Swaps in an antibody Fv against Naegleria profilin

Target, profilin from Naegleria: MATLPWTQWVQGALLAPSAASGVEAVLLIGKDGAMWGLAGNWNVSPTEAQSLAALLKGWTEQSAPISPTFAGSKFMGIRCDGTEFVCNGPNKTAAVGVVCPKTVVVAMGKLEQARTISAAIGKAVSAVNEYL

Starting Fv, numbered sequentially along each chain: VH: EVQLVESGGGLVKPGGSLRLSCAASGYTFTSYVIHWVRQAPGKGLEWIGYIFPALGFTHYNEKFKTRFTISVDKAKNSAYLQMNSLRAEDTAVYYCTRSESSSPYFDYWGQGTLVTVSS VL: DIQMTQSPSSLSASVGDRVTITCRASEDISKYLAWYQQKPGKVPKLLIYDASTLHTGVPSRFSGTGSGTDYTLTISSLQPEDVATYFCQQTLIPPYTFGQGTKLEIK

A model of the two together, with the target as the first chain:
């Protein structure tokens, strides 16, 4: 898991350049719940990844906000628009997720930085869009 | 039909070098990881390393990383294993094999190419 | 490195027998395990991945189970074409290590 090529990608594309964006941790999963990559000292379990995939099954802009659990902490959904979701976590954290054709990218950081986290995900995803 | 074909094996003296090739066809080359795995005569399987052609990332079994290098030519849909400082214990059949980028189980294998390291 | 130990190293069985091969990992691999079949003179072929998922085209007499450190490949009714060496492989963390193999023969 830890040394898969997508872990190298999330580390290099999202976590390493995080000073301006505020990305503190990144999870990349397949829509089937498989963990493709994980970076940033974030203990997301395979069970939590599978639960996120289940919450997003059939998900559209008409769906209710989701409330996933990451690393044992519940994140409470704020909004979704069919391609992105935002959740509040403990201690003023946020998880921002972007749904791609085969995958979901989730980045965690401070709630006050959720918009810059979202922009960082968009930039990173656009560079490898055909693979996600 | 997915196909992987190794070439470049042969007899080489200890201390020598050899480059193996793996020609891929029948699938989108950049979307899958290429691994090299070897099997000494009458022995089990040993993973050498991988390359992900889409992003150029590699990872090596520490046993080999000072002597072996994996590369790709995306225009030729080919991967390569450069082997240096060869020893008798490197005698094996060398396979290239494919996995999804998310999971390192090997769904297609080449037919292998034999490398013999002997005086 | 995660060590993979297979049992038995070899076995003989009759056509129609239920055959069980085991694989033990030196640490918890969370079902990140694949099984391969290598017939004499042939290349390895994927049978099972993620401990229990049957690869496309593999006969239904093959099955896998297990969790943690202990995993099992079962052939429910042995056929003559199942003569091969079987390998497990952990797929959790590099180096992606294989078991030493189990050679299966027909009596």
């Amino acid at each position: 898991m830890a040394t898969l090529p997508w872990t190298q990608w999330v580390q290099g594309a999202l976590l390493a350049p995080s000073a301006a964006s505020g990305v503190e941790a990144v999870l990349l999963i397949g829509k089937d719940g498989a963990m493709w990559g994980l970076a940033g000292n974030w203990n997301v379990s395979p069970t939590e990844a599978q639960s996120l995939a289940a919450l997003l099954k059939g998900w559209t802009e008409q769906s209710a906000p989701i409330s996933p659990t990451f690393a044992g902490s519940k994140f409470m959904g704020i909004r979704c628009d069919g391609t992105e979701f935002v959740c509040n976590g403990p201690n003023k954290t946020a998880a921002v997720g972007v749904v791609c054709p085969k995958t979901v990218v989730v980045a965690m950081g401070k709630l006050e930085q959720a918009r810059t986290i979202s922009a960082a995900i968009g930039k990173a995803v656009s560079a490898v869009n055909e693979y996600l | 039909e997915v196909q992987l074909v190794e070439s470049g094996g042969g007899l080489v003296k200890p201390g020598g070098s050899l480059r193996l090739s793996c020609a891929a066809s029948g699938y989108t080359f950049t979307s899958y990881v290429i691994h090299w795995v070897r099997q000494a005569p009458g022995k089990g399987l040993e993973w050498i390393g991988y390359i992900f052609p889409a992003l150029g990332f590699t990872h090596y079994n520490e046993k080999f990383k000072t002597r072996f290098t994996i590369s790709v030519d995306k225009a030729k849909n080919s991967a390569y294993l450069q082997m240096n400082s060869l020893r008798a214990e490197d005698t094996a059949v060398y396979y290239c094999t494919r996995s999804e980028s998310s999971s390192p189980y090997f769904d297609y294998w080449g037919q292998g190419t034999l490398v013999t390291v002997s005086s | 490195d995660i060590q993979m130990t297979q049992s038995p190293s070899s076995l003989s069985a009759s056509v129609g027998d239920r055959v069980t091969i085991t694989c033990r990992a030196s640490e918890d691999i969370s079902k990140y395990l694949a099984w391969y079949q290598q017939k004499p003179g042939k290349v390895p072929k994927l049978l099972i991945y993620d401990a229990s998922t049957l690869h496309t085209g593999v006969p239904s007499r093959f099955s896998g189970t297990g969790s943690g450190t202990d995993y099992t490949l079962t052939i429910s009714s042995l056929q003559p074409e199942d003569v091969a060496t079987y390998f497990c492989q952990q797929t959790l963390i590099p180096p992606y290590t294989f078991g030493q193999g189990t050679k299966l023969e027909i009596k």

All structures and binding effects here are computed estimates, which only experiments could confirm.

Step 1. If VL Y32S is made, the binder is predicted to bind profilin far worse. VL Tyr32, in CDR-L1, only grazes the target's Met1 and Pro46, yet with serine the complex cannot be placed reliably. Such light contacts do not explain the loss, though the ring may support neighbouring loops.

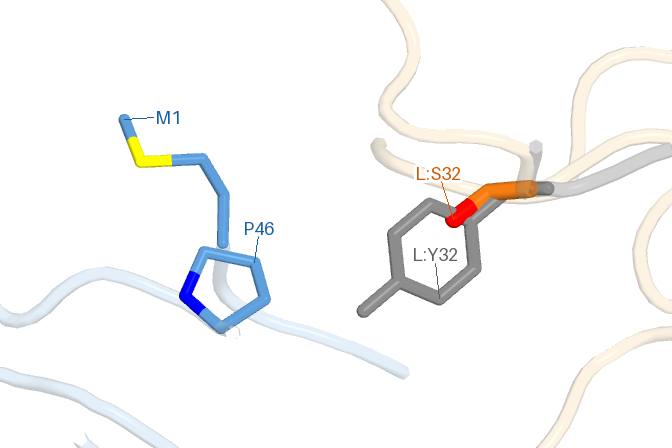
VL Y32S near profilin Met1 and Pro46, with the old side chain gray, the new one orange and target residues blue. Here and below, any dashes link polar atoms that lie close in one sampled model; the text counts only contacts that most of the models share.

Step 2. With VH S101T and P104S, both in CDR-H3, predicted binding improves. VH Ser101 touches and hydrogen-bonds to profilin Trp6, whereas threonine gives up the bond and rests against both Pro5 and Trp6. VH Ser104 brushes target Leu4 where proline had no lasting contact, and VH Val33 now meets Pro5. An extra methyl may suit these rings, but the swaps' contributions cannot be separated. Both enter the parent, the best design so far.

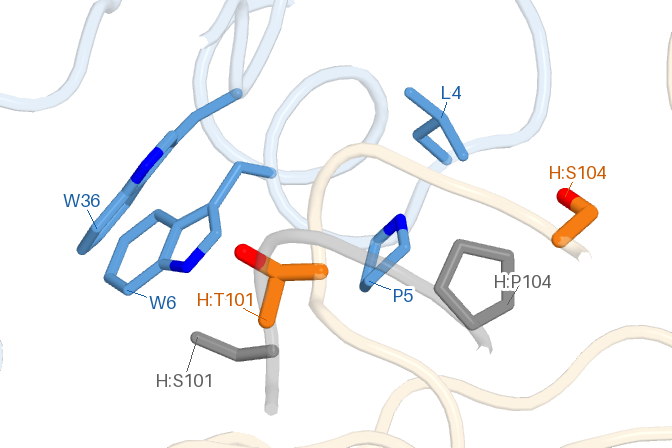
VH S101T and P104S with profilin Leu4, Pro5, Trp6 and Trp36.

Step 3. After VH S102E, the binder likely binds about as before. VH Ser102 lies against profilin Trp36, while glutamate skims Leu4, Ala34, Met35 and Trp36. None offers a complementary charge, which may be why the longer reach earns nothing. The parent keeps serine.

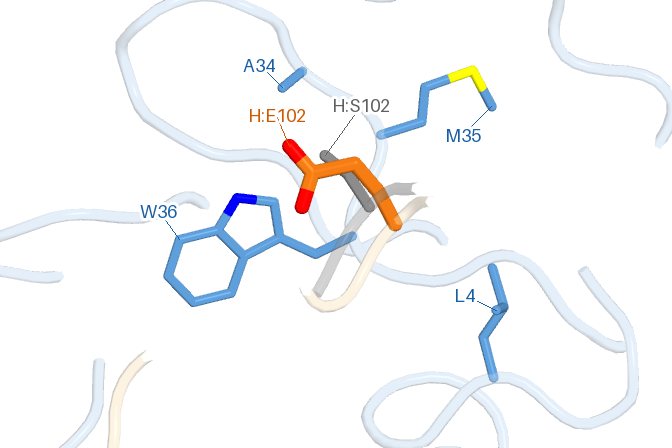
VH S102E with profilin Leu4, Ala34, Met35 and Trp36.

Step 4. The VH A54M variant's predicted affinity is far lower than the parent's. VH Ala54, in CDR-H2, sits against profilin Tyr131, and methionine reaches Trp6 as well. The added contact brings no benefit, perhaps because the long side chain crowds a space that fits a methyl. Alanine stays.

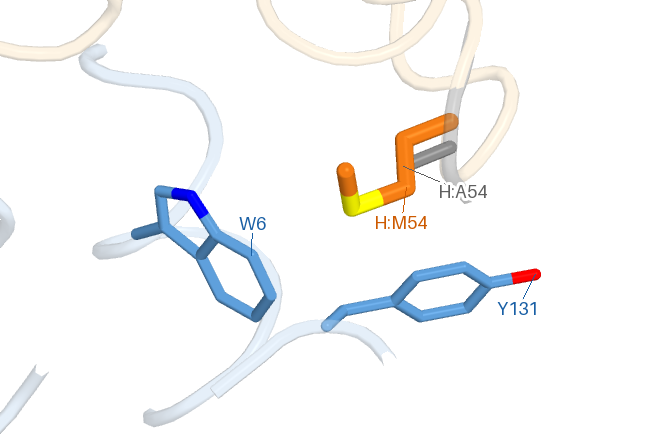
VH A54M with profilin Trp6 and Tyr131.

Step 5. If VH F57N is made, the binder is expected to bind better. VH Phe57, in CDR-H2, leans on Gln8 and Trp9 in a profilin helix. Asparagine leaves Trp9, touches Pro5, and hydrogen-bonds to both the Pro5 backbone and Gln8. A short amide that satisfies these polar groups seems worth more than a ring covering them. Asn57 joins the parent.

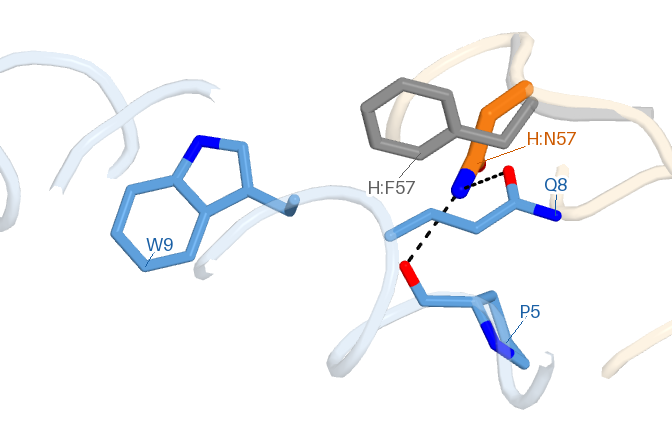
VH F57N with profilin Pro5, Gln8 and Trp9.

Step 6. With VH F52L and N57Q, modelled binding weakens sharply. In the parent, VH Phe52 lies against profilin Pro5 and Trp6, and VH Asn57 makes its two hydrogen bonds. The variant has no dependable binding position. Leucine lacks the flat aromatic face and glutamine moves the amide outward, so either could be responsible. Neither is kept.

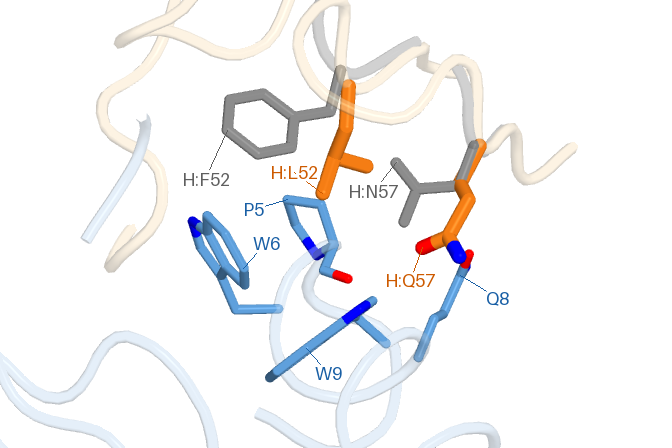
VH F52L and N57Q, overlaid on the parent's pose, with profilin Pro5, Trp6, Gln8 and Trp9.

Step 7. After VH Y50G, the binder likely binds much more loosely. VH Tyr50, in CDR-H2, covers profilin Pro5 and hydrogen-bonds to Gln8 and the Thr3 backbone. Glycine removes the entire side chain, probably leaving a hollow in the interface, and the docking becomes uncertain. The swap is dropped.

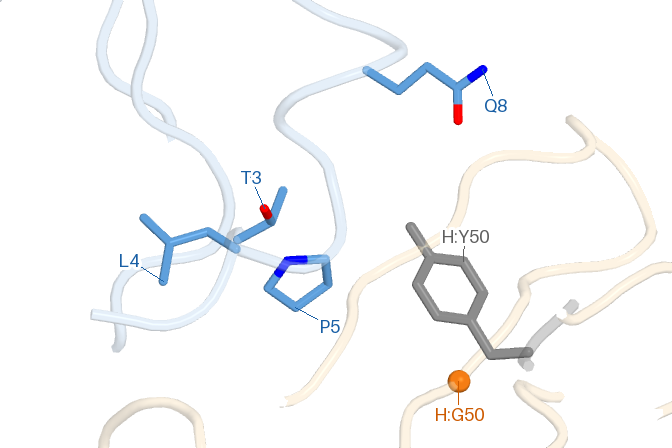
VH Y50G with profilin Thr3, Leu4, Pro5 and Gln8.

Step 8. For VH Y50W, computed affinity is higher than the parent's. Tryptophan forgoes both of tyrosine's hydrogen bonds and spreads across profilin Leu4, Pro5 and Gln8. Nearby, VH Asn57 loses its packing against Pro5 while keeping its hydrogen bonds, and VH His59 leaves Thr3. Together with the glycine result, this suggests that broad ring surface matters more here than a hydroxyl. Trp50 is carried forward.

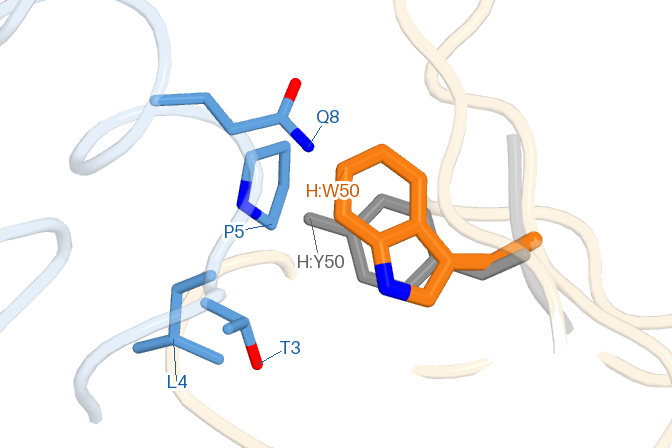
VH Y50W with profilin Thr3, Leu4, Pro5 and Gln8.

Step 9. If VH T58Y and VL Y96Q are made, the binder is predicted to bind about equally well. VH residue 58 hydrogen-bonds to profilin Gln8 through its own backbone, which tyrosine does as well as threonine. In CDR-L3, VL Gln96 loses the tyrosine's faint touch on target Thr3. Neither side chain appears central to the interface, and the parent is unchanged.

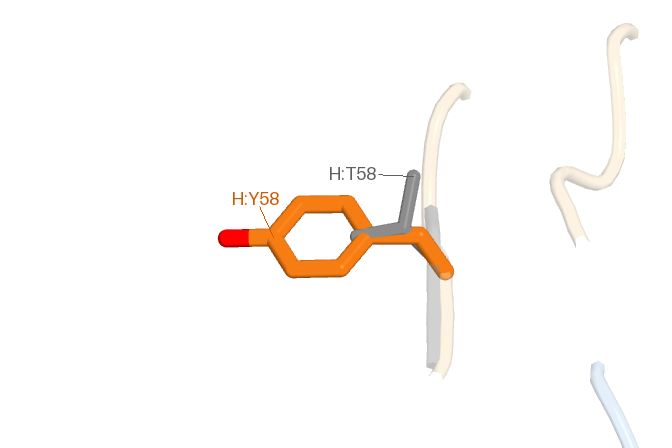
VH T58Y, with no target residue close enough to be drawn.

Step 10. With VH N57L, predicted binding weakens. Leucine rests on profilin Gln8 and Trp9, and VH Leu55 gains contact with Tyr131, but asparagine's hydrogen bonds to Gln8 and the Pro5 backbone are gone. As the two side chains are similar in size, the missing polar groups are the probable cause. Asparagine stays.

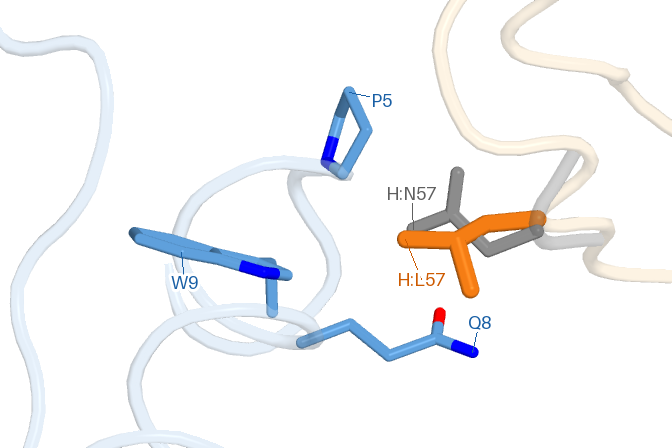
VH N57L with profilin Pro5, Gln8 and Trp9.

Step 11. After VH L55R and S102N, the binder likely binds far more loosely. The parent sets VH Leu55 against profilin Trp6 and Trp9, and VH Ser102 against Trp36, but no trustworthy arrangement emerges for the variant. A charged arginine may fit poorly on the two tryptophans, although the asparagine could also contribute. Both swaps are discarded.

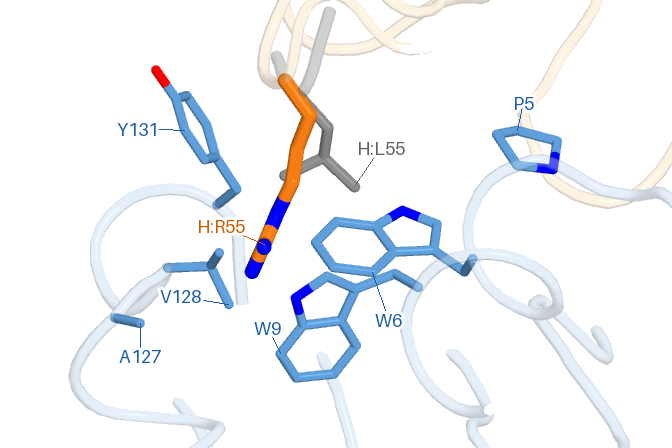
VH L55R, overlaid on the parent's pose, with profilin Trp6, Trp9, Val128 and Tyr131.

Step 12. The VH N57F variant's affinity is estimated to be lower than the parent's. Phenylalanine returns to profilin Gln8 and Trp9, and VH Leu55 picks up Tyr131. Both asparagine hydrogen bonds disappear, as does the one from the VH Thr58 backbone to Gln8. The preference seen in step 5 thus holds with VH Trp50 present, and Asn57 remains.

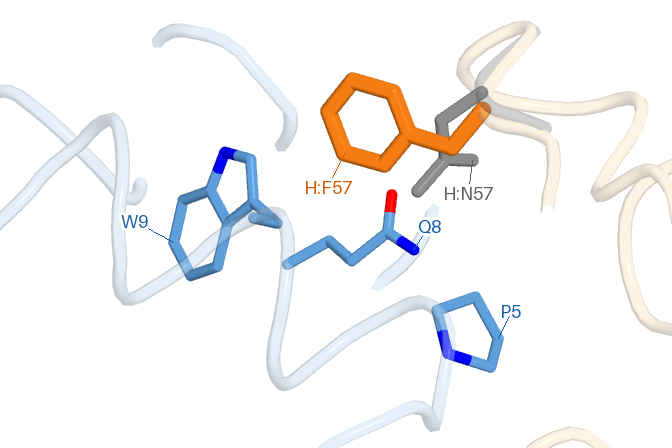
VH N57F with profilin Pro5, Gln8 and Trp9.

Step 13. If VH W50Y and T58P are made, the binder is expected to bind far worse. In the parent, VH Trp50 covers profilin Leu4, Pro5 and Gln8, and the VH Thr58 backbone bonds to Gln8. The variant's placement is unreliable. It differs only by Pro58 from the step 5 design, which docks with Tyr50, so proline probably adds harm by constraining that backbone. The parent stands.

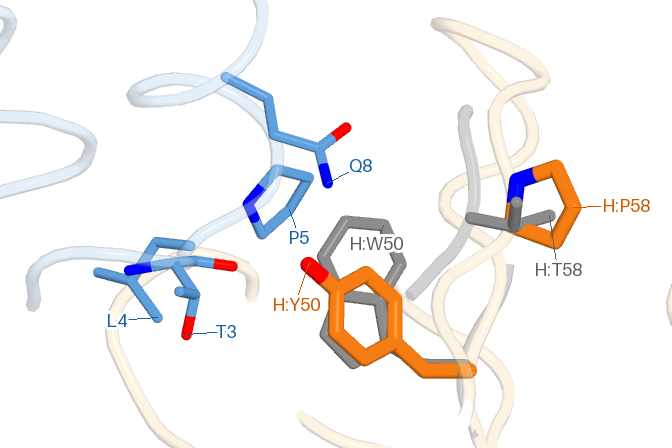
VH W50Y and T58P, overlaid on the parent's pose, with profilin Thr3, Leu4, Pro5 and Gln8.

Step 14. With VH F52Y, computed binding weakens greatly. Adding just a hydroxyl to the ring that meets profilin Pro5 and Trp6 leaves no convincing model of the complex. The site may be too snug for the extra oxygen, or offer it no hydrogen-bond partner. Phenylalanine is retained.

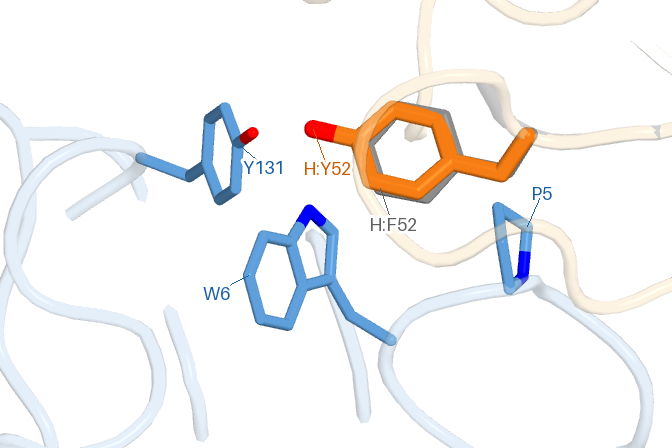
VH F52Y, overlaid on the parent's pose, with profilin Pro5, Trp6 and Tyr131.

Step 15. After VH T30S and S103F, the binder likely binds much more loosely. VH Thr30, in CDR-H1, sits against profilin Tyr131, which serine hardly reaches. In CDR-H3, VH Phe103 only brushes target Leu4, as serine does, and VH Thr101 loses Pro5. The lost methyl, a loop disturbed by the new ring, or both may account for this. Neither swap is adopted.

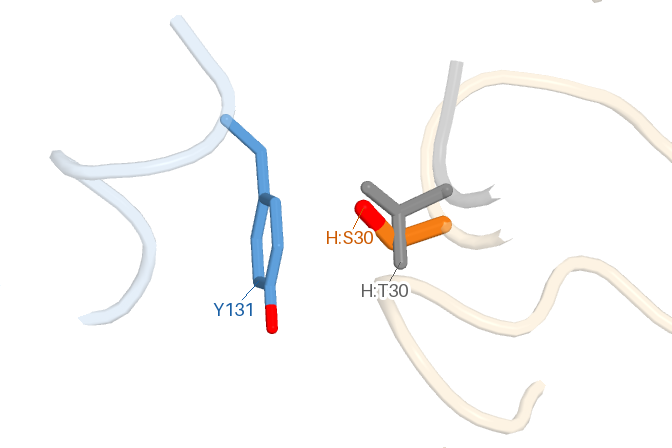
VH T30S with profilin Tyr131.

Step 16. With VH N57I and T101S together, predicted affinity is far lower than the parent's. VH Ile57 touches profilin Pro5 but cannot replace asparagine's hydrogen bonds. VH Ser101 merely skims Pro5, Trp6 and Trp36, where threonine sits firmly on the first two. The binder also shifts, and the VH Thr58 backbone loses its bond to Gln8. The cost cannot be assigned to one swap, and both are dropped.

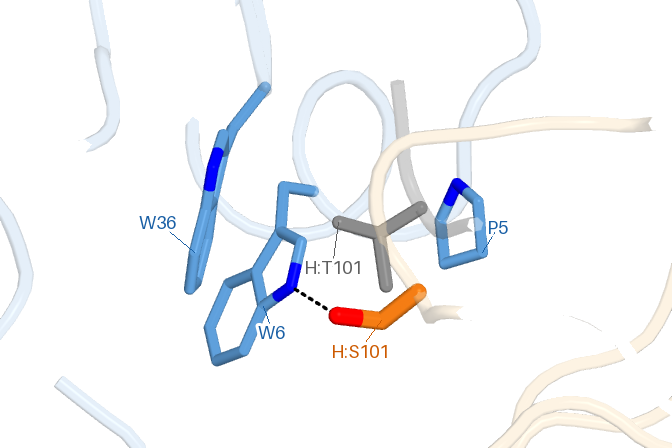
VH T101S with profilin Pro5, Trp6 and Trp36.

Step 17. If VH N57S is made, the binder is predicted to bind worse. Serine makes only glancing contact with profilin Pro5 and Gln8 and forms neither hydrogen bond. Polarity alone seems insufficient without the amide's reach and geometry. The parent keeps asparagine.

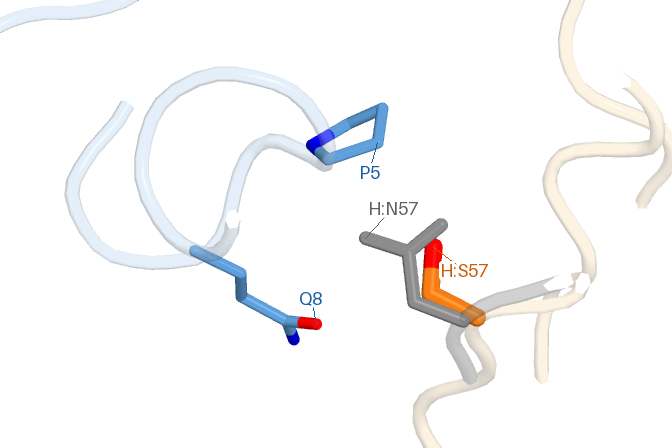
VH N57S with profilin Pro5 and Gln8.

The best design overall is that of step 8, carrying VH Y50W, F57N, S101T and P104S. It is predicted to bind far better than the starting Fv, with a confidently modelled interface.

Final Fv: VH: EVQLVESGGGLVKPGGSLRLSCAASGYTFTSYVIHWVRQAPGKGLEWIGWIFPALGNTHYNEKFKTRFTISVDKAKNSAYLQMNSLRAEDTAVYYCTRSETSSSYFDYWGQGTLVTVSS VL: DIQMTQSPSSLSASVGDRVTITCRASEDISKYLAWYQQKPGKVPKLLIYDASTLHTGVPSRFSGTGSGTDYTLTISSLQPEDVATYFCQQTLIPPYTFGQGTKLEIK

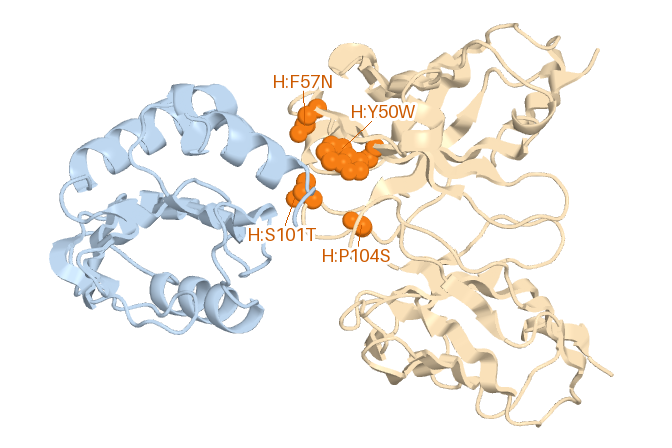
The whole final complex, with profilin pale blue, the binder pale orange and side chains that differ from the start as orange spheres.

The predictions favor a binder whose VH loops enclose profilin's helical Pro5, Trp6, Gln8 and Trp9. Around Pro5 and Trp6 they favor close, largely nonpolar packing: tryptophan at VH 50 and phenylalanine at VH 52, accompanied by VH Val33 and Thr101, with VH Leu55 bridging Trp6 and Trp9. Thr101 is supported only by paired swaps, having arrived with VH Ser104. The target's Gln8 and Pro5 backbone call for hydrogen bonds, best supplied among the residues tried by VH Asn57, with the VH 58 backbone also bonding to Gln8.

Around this core, profilin Tyr131 meets the small VH Ala54 and Thr30 and hydrogen-bonds to framework VH Lys74, while VH Ser102 meets Trp36 and VL Pro94 meets Thr3. VL Tyr32 appears worth keeping despite its slight contact. Glutamate at VH 102 is tolerated, as is VH Tyr58 paired with VL Gln96, without predicted gain. The models argue against emptying VH 50, adding a hydroxyl at VH 52, a long side chain at VH 54, hydrophobic residues or serine at VH 57, and proline at VH 58.